Variants of a nanobody against a plasmid stabilization protein

The surface this nanobody covers is mostly helical, with a short stretch of strand alongside. It belongs to a plasmid stabilization protein from Pseudomonadota, and it offers a hydrophobic patch of leucine and isoleucine next to a polar stretch rich in aspartate and asparagine.

Target sequence: MSHIKLSGRARGDIIQLYDFLAQFDLTVADNGNDAIIAGLEYLEAHPHSGAPVEDRPNVRKSIVAFGASGYLIFHKRYDKMDTNLIARIIHQKEWYDARTIGLAEEKIEEIQLN

Starting nanobody: EVQLLESGGGLVQPGGSLRLSCAASGFYFFLYDMSWVRQAPGKGPEWVSGIGSGGYSTYYADSVKGRFTISRDNSKNTLYLQMNSLRAEDTAVYYCARAKYSGGRSVDDSDYRGQGTLVTVSS

Predicted structure:
């Protein structure tokens, strides 16, 4: 199995996603983290999975089913280290909305190793 | 290599207090629900308390409600159990455990536990 590394931004993303849900329902927030764990475990077992991201070489996005929309995990592959860096985790609706108004590039520009 | 290392056990008189700590490494602690499990001499393991990954949801076995408080510090990758008003029946080895999924409220819902720390409540 490959290694998974969370960037500092991805860690913050997870915390923000959790905190948003927790203000409404703690059980839903906990289930959201379960979904993220399952997505990370899938990527660990399938390190080359995911769809390519336009204009971002070596960046892929993976869908994590959760609720109606789910999350997108953006990850960058480092073959020499057998590692996938998790750059961002974004709510799927937030990504589509940003893409519609041309702000999607801003959301993934922090795909850098901490 | 998930590692969970408990500390803070010892000998205490009835009515006394102890604070247990669990240092976690080898996994992203902040994502996982955590729990405390104890095992008294000659008995099977008993789930004591659980806490959600964010630190907001807390759960307790009836035998410890009102006396024990579970908490966590995700910035330090550390789980805690504050034990007050200790009784002889609280004597056990206490284990820090990682839940397989959120909502785990039994011994069978954990996938890793530490080596344990001994708590003895005796006059």

The structures and binding outcomes here are all computed, with no measurements behind them. Residues are numbered sequentially along each chain, without an antibody numbering scheme.

The binder's CDR1 lies over the hydrophobic patch, formed by target Leu6, Ile14, Ile15 and Ile37. CDR2 reaches target Tyr18, Leu26 and Asn33, while CDR3 meets target Asp34. Each candidate makes one change to the incumbent, the best binder so far.

1. Serine 102 to phenylalanine alters a CDR3 residue that hydrogen-bonds to target Asp34 through both backbone and side chain. For this variant, predicted binding deteriorates sharply. The model cannot place the binder with confidence, probably because the ring removes a bonding hydroxyl and puts nonpolar bulk against a carboxylate.

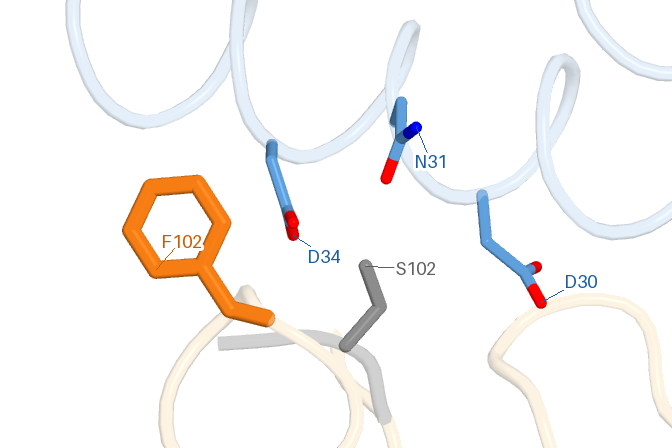
Serine 102 to phenylalanine is laid onto the earlier pose, with the old side chain gray, the new one orange, and target Asp30, Asn31 and Asp34 blue. Throughout, dashed lines are the polar contacts of just the one model drawn; some don't hold up in repeat predictions, and the text doesn't count them.

2. Tyrosine 28, in CDR1, rests against target Leu6 and hydrogen-bonds to its backbone. When tyrosine 28 to proline is introduced, predicted binding declines. No reliable pose emerges. Proline lacks the aromatic ring and any hydrogen-bond donor, so the loop may lose its hold on the strand.

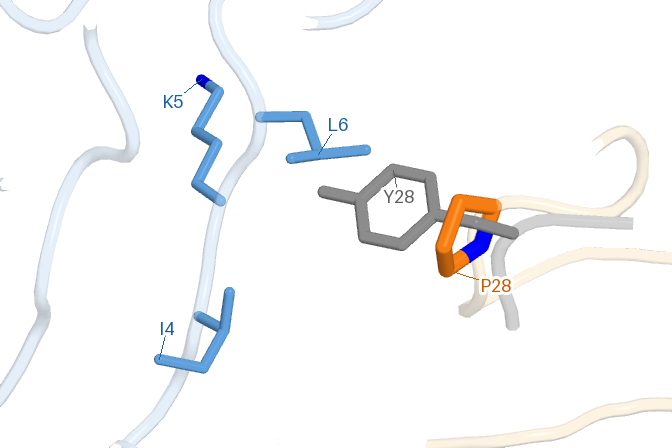
Tyrosine 28 to proline is shown beside target Ile4, Lys5 and Leu6.

3. Tyrosine 56, in CDR2, lies against target Tyr18 and Leu26. Grafting tyrosine 56 to asparagine onto the incumbent greatly loosens its modelled grip. The docking becomes uncertain, and a short polar amide may be a poor partner for these largely hydrophobic neighbours.

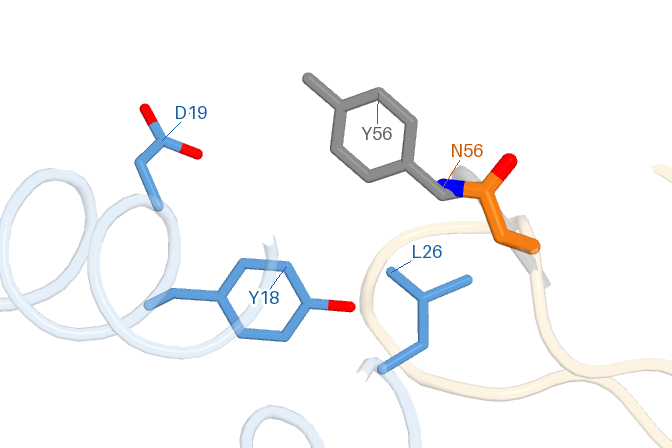
Tyrosine 56 to asparagine appears with target Tyr18, Asp19 and Leu26.

4. Phenylalanine 30 to tyrosine adds a hydroxyl to the CDR1 ring nestled among target Leu6, Arg11, Ile14 and Ile15. The model says this severely weakens the interface. It offers no dependable pose, but the site plausibly has neither room nor a bonding partner for the hydroxyl.

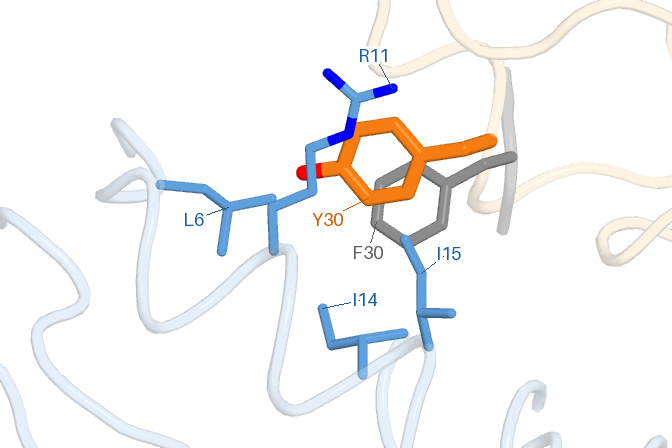
Phenylalanine 30 to tyrosine is shown among target Leu6, Arg11, Ile14 and Ile15.

5. Tyrosine 56 to glycine removes the side chain that meets target Tyr18 and Leu26. The predicted interface is better than the incumbent's, and the change is carried forward. Gly56 only grazes Leu26, so its contacts do not explain the gain. Since asparagine fares badly here, the benefit may come from glycine's backbone freedom or from having no side chain to accommodate.

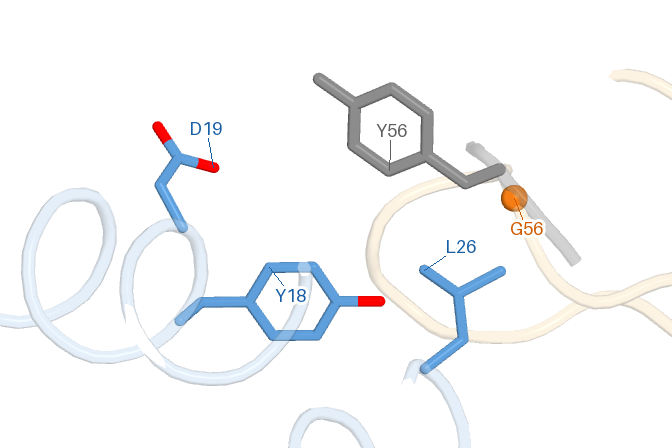
Tyrosine 56 to glycine appears with target Tyr18, Asp19 and Leu26.

6. Next is glycine 54 to arginine, where the CDR2 backbone hydrogen-bonds to target Tyr18. The prediction is much reduced binding. Arg54 leans on Tyr18, but the hydrogen bond is gone. Elsewhere, binder Leu31 trades packing against target Asn33 for a backbone hydrogen bond, and binder Ser102 loses its bond to the backbone of target Asp30. Target Glu41 gains a hydrogen bond from binder Tyr32 but also a like-charged neighbour in binder Asp111. The added side chain seems to shift the whole binder.

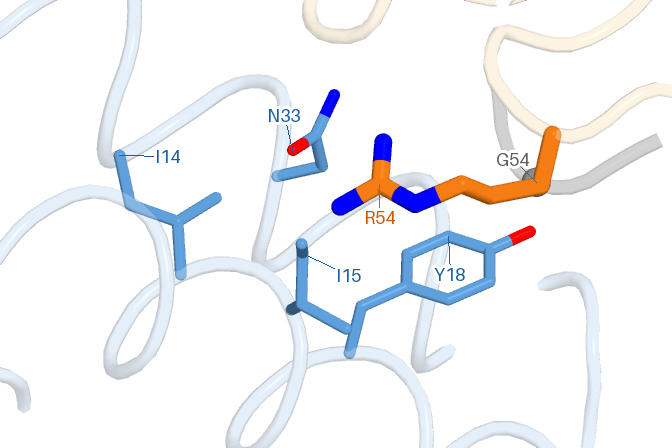
Glycine 54 to arginine is drawn with target Ile14, Ile15, Tyr18 and Asn33.

7. Leucine 31 to tryptophan enlarges a CDR1 residue that fits against target Ile14, Asn33 and Ile37. Binding is expected to deteriorate badly. The complex has no clear arrangement, and the indole is probably too big for the space that leucine fills.

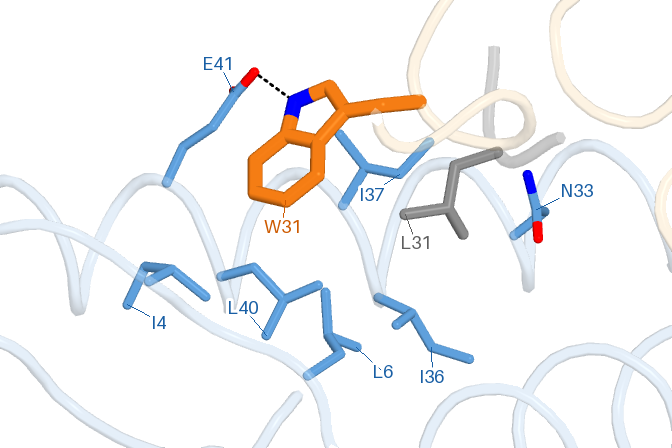
Leucine 31 to tryptophan is shown with target residues including Leu6, Asn33, Ile36, Ile37 and Leu40.

8. Phenylalanine 30 to glutamate replaces the ring contacting target Leu6, Arg11, Ile14 and Ile15 with an acid. With this in the incumbent, predicted binding falls steeply. The binder's placement is unresolved. Any attraction to Arg11 presumably cannot repay the lost packing and the cost of putting charge among aliphatic side chains.

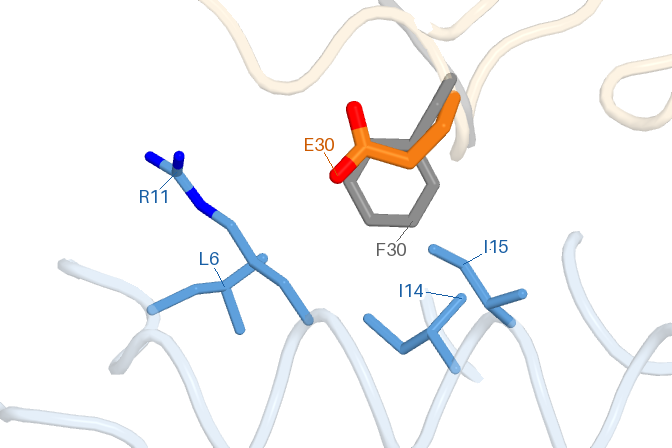
Phenylalanine 30 to glutamate appears among target Leu6, Arg11, Ile14 and Ile15.

9. Glycine 54 to phenylalanine adds a ring where the binder's backbone bonds to target Tyr18. Grafting it on loosens the computed grip considerably. No trustworthy pose results. As with arginine, bulk may keep the loop's backbone from reaching Tyr18.

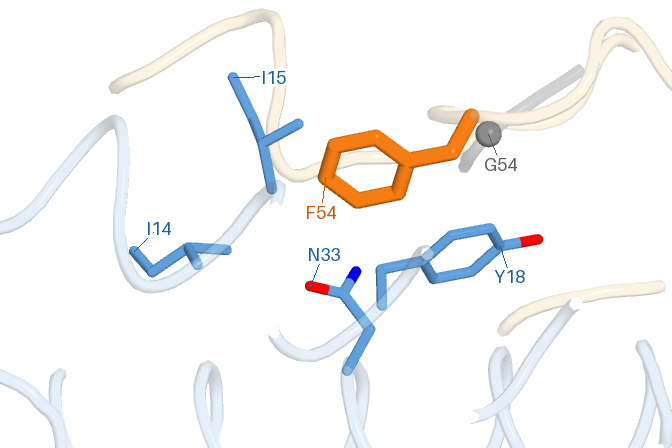
Glycine 54 to phenylalanine is drawn with target Ile14, Ile15, Tyr18 and Asn33.

10. Glycine 54 to serine puts a small polar group at that same backbone contact with target Tyr18. The model says the interface weakens greatly, and it settles on no pose. That even serine is so costly suggests either a very tight approach or a backbone conformation that favours glycine.

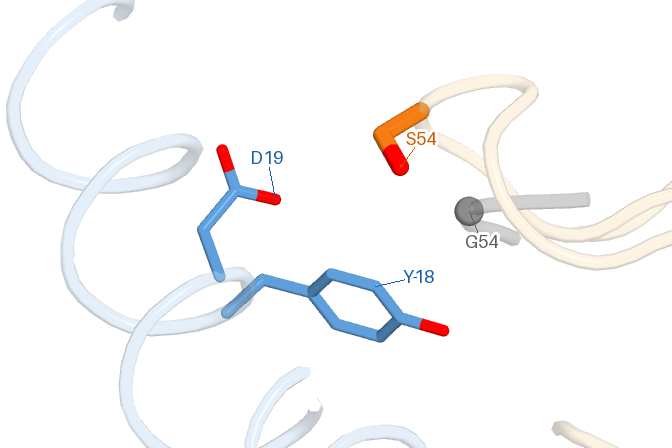
Glycine 54 to serine is shown near target Tyr18 and Asp19.

11. Phenylalanine 30 to tryptophan gives target Leu6, Arg11, Ile14 and Ile15 a larger aromatic partner. The modelled interface is far worse than the incumbent's. Its geometry is uncertain, but together with the tyrosine result this implies that size and shape matter beyond aromatic character.

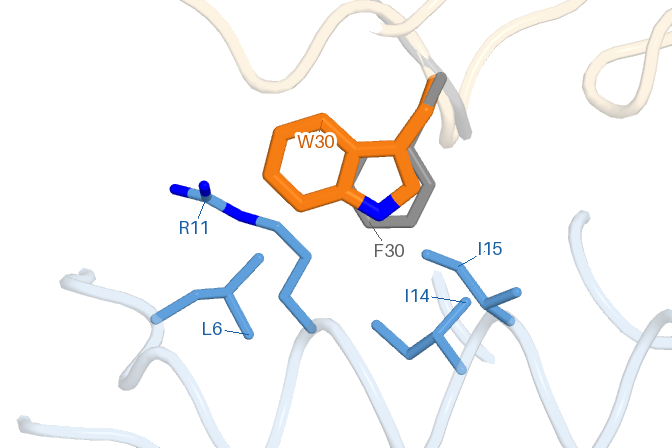
Phenylalanine 30 to tryptophan appears among target Leu6, Arg11, Ile14 and Ile15.

12. Serine 110 to leucine changes a CDR3 residue with no persistent target contact. The prediction is enhanced binding, and this candidate becomes the incumbent. Leu110 makes no lasting contact either, but binder Ser102 exchanges its hydrogen bond to the backbone of target Asp30 for one to target Asn31. The effect looks indirect, perhaps through the way CDR3 folds.

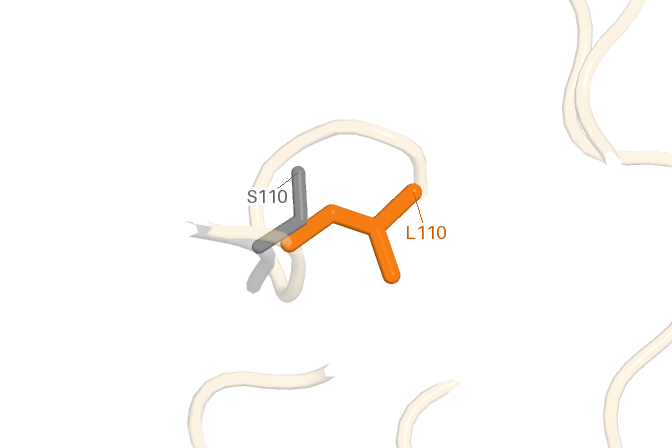
Serine 110 to leucine is shown with no target residue close enough to draw.

13. Serine 57, in CDR2, hydrogen-bonds to target Asp30. For the serine 57 to asparagine variant, predicted binding improves, and the change is kept. Asn57 retains the Asp30 bond, adds one to target Thr27 and rests against target Leu26. Binder Ser53 also gains backbone and side-chain bonds to Asp30. The longer amide seems to reach across a helical turn and seat CDR2 more closely.

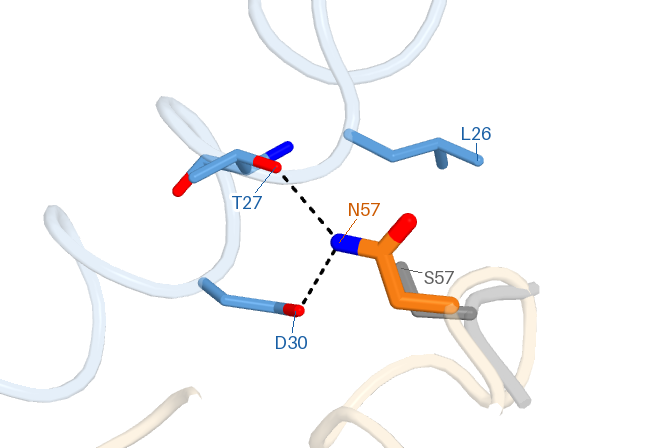
Serine 57 to asparagine is drawn with target Leu26, Thr27 and Asp30.

14. Serine 102 now sits against target Asp30 and hydrogen-bonds to target Asn31 and Asp34. When serine 102 to asparagine is introduced, predicted binding drops sharply. Asn102 merely brushes Asp34, and binder Asp33 ends up near that same negative charge. Since phenylalanine also fares badly, the network probably depends on serine's compactness as well as its polarity.

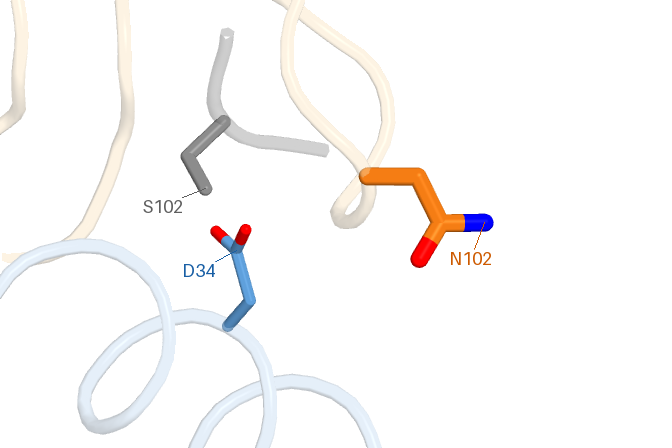
Serine 102 to asparagine is shown near target Asp34, with the old binder laid onto the new pose.

15. Glycine 52, in CDR2, makes only glancing contact with target Asp30. Grafting glycine 52 to tyrosine onto the incumbent is expected to loosen its grip drastically. The model finds no convincing placement, perhaps because the ring crowds the hydrogen bonds around Asp30 or distorts the loop.

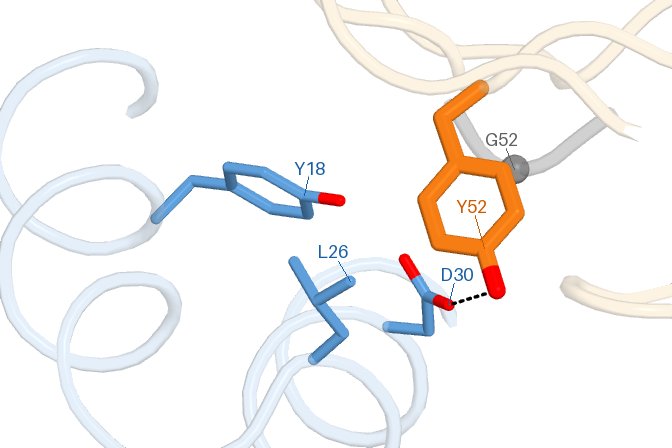
Glycine 52 to tyrosine appears with target Tyr18, Leu26 and Asp30.

16. Tyrosine 59 to phenylalanine removes the hydroxyl from a CDR2 residue that just reaches target Asp30. The model says the interface is about as good as before, and the incumbent stays. Phe59 has no consistent target contact, suggesting that the original touch contributes little.

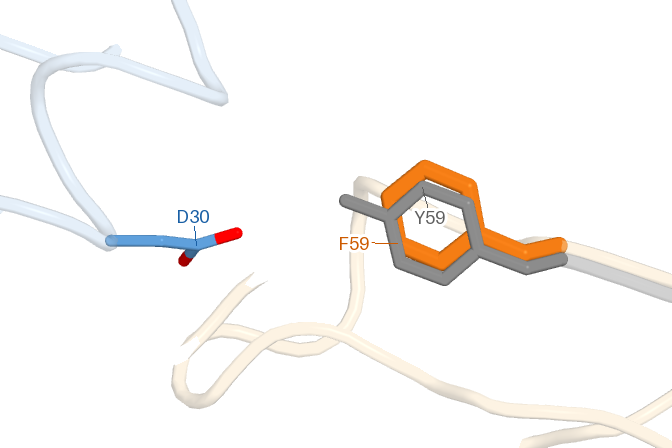
Tyrosine 59 to phenylalanine is shown near target Asp30.

17. Phenylalanine 30 to glutamine puts a neutral amide in place of the ring held by target Leu6, Arg11, Ile14 and Ile15. The prediction is a large loss of binding. Gln30 hydrogen-bonds to the Arg11 backbone, and binder Leu31 picks up target Ile36, but these apparently cannot replace the ring's packing.

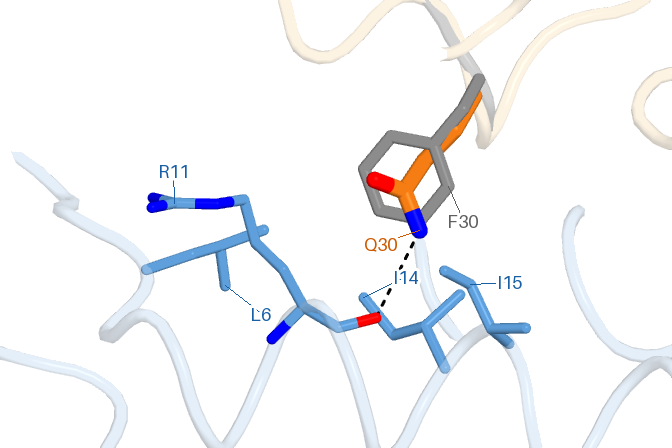
Phenylalanine 30 to glutamine appears among target Leu6, Arg11, Ile14 and Ile15.

The best design is candidate 13, which combines tyrosine 56 to glycine, serine 110 to leucine and serine 57 to asparagine. Its interface is modelled with confidence, and it is predicted to bind far better than the starting nanobody.

Final sequence: EVQLLESGGGLVQPGGSLRLSCAASGFYFFLYDMSWVRQAPGKGPEWVSGIGSGGGNTYYADSVKGRFTISRDNSKNTLYLQMNSLRAEDTAVYYCARAKYSGGRSVDDLDYRGQGTLVTVSS

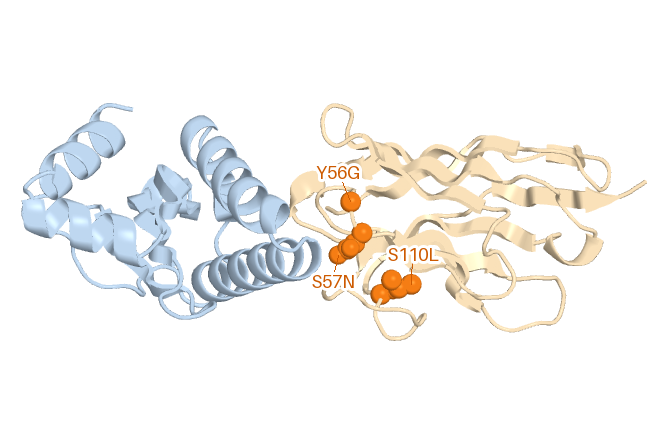
The final complex is shown with the target pale blue, the binder pale orange and the side chains that differ from the start as orange spheres.

On the target's hydrophobic patch, the predictions favour closely fitted nonpolar side chains. Binder Phe30 is much preferred to larger aromatic, polar or acidic residues, and Leu31 to tryptophan. Binder Tyr28 holds the strand at target Leu6, where proline serves less well.

On the polar stretch, they favour compact, neutral hydrogen-bonding residues: binder Asn57 for target Thr27 and Asp30, and binder Ser102 for target Asn31 and Asp34. Binder Ser53 joins this network, though its contribution is not tested separately. Leucine at binder position 110 appears to help indirectly, while position 59 accepts either tyrosine or phenylalanine.

Finally, the predictions favour glycine at binder positions 52, 54 and 56, where CDR2 approaches target Tyr18, Leu26 and Asp30. The things to avoid are added side chains at those glycines, a larger residue at position 102, and extra bulk or polarity where Phe30 meets the hydrophobic patch.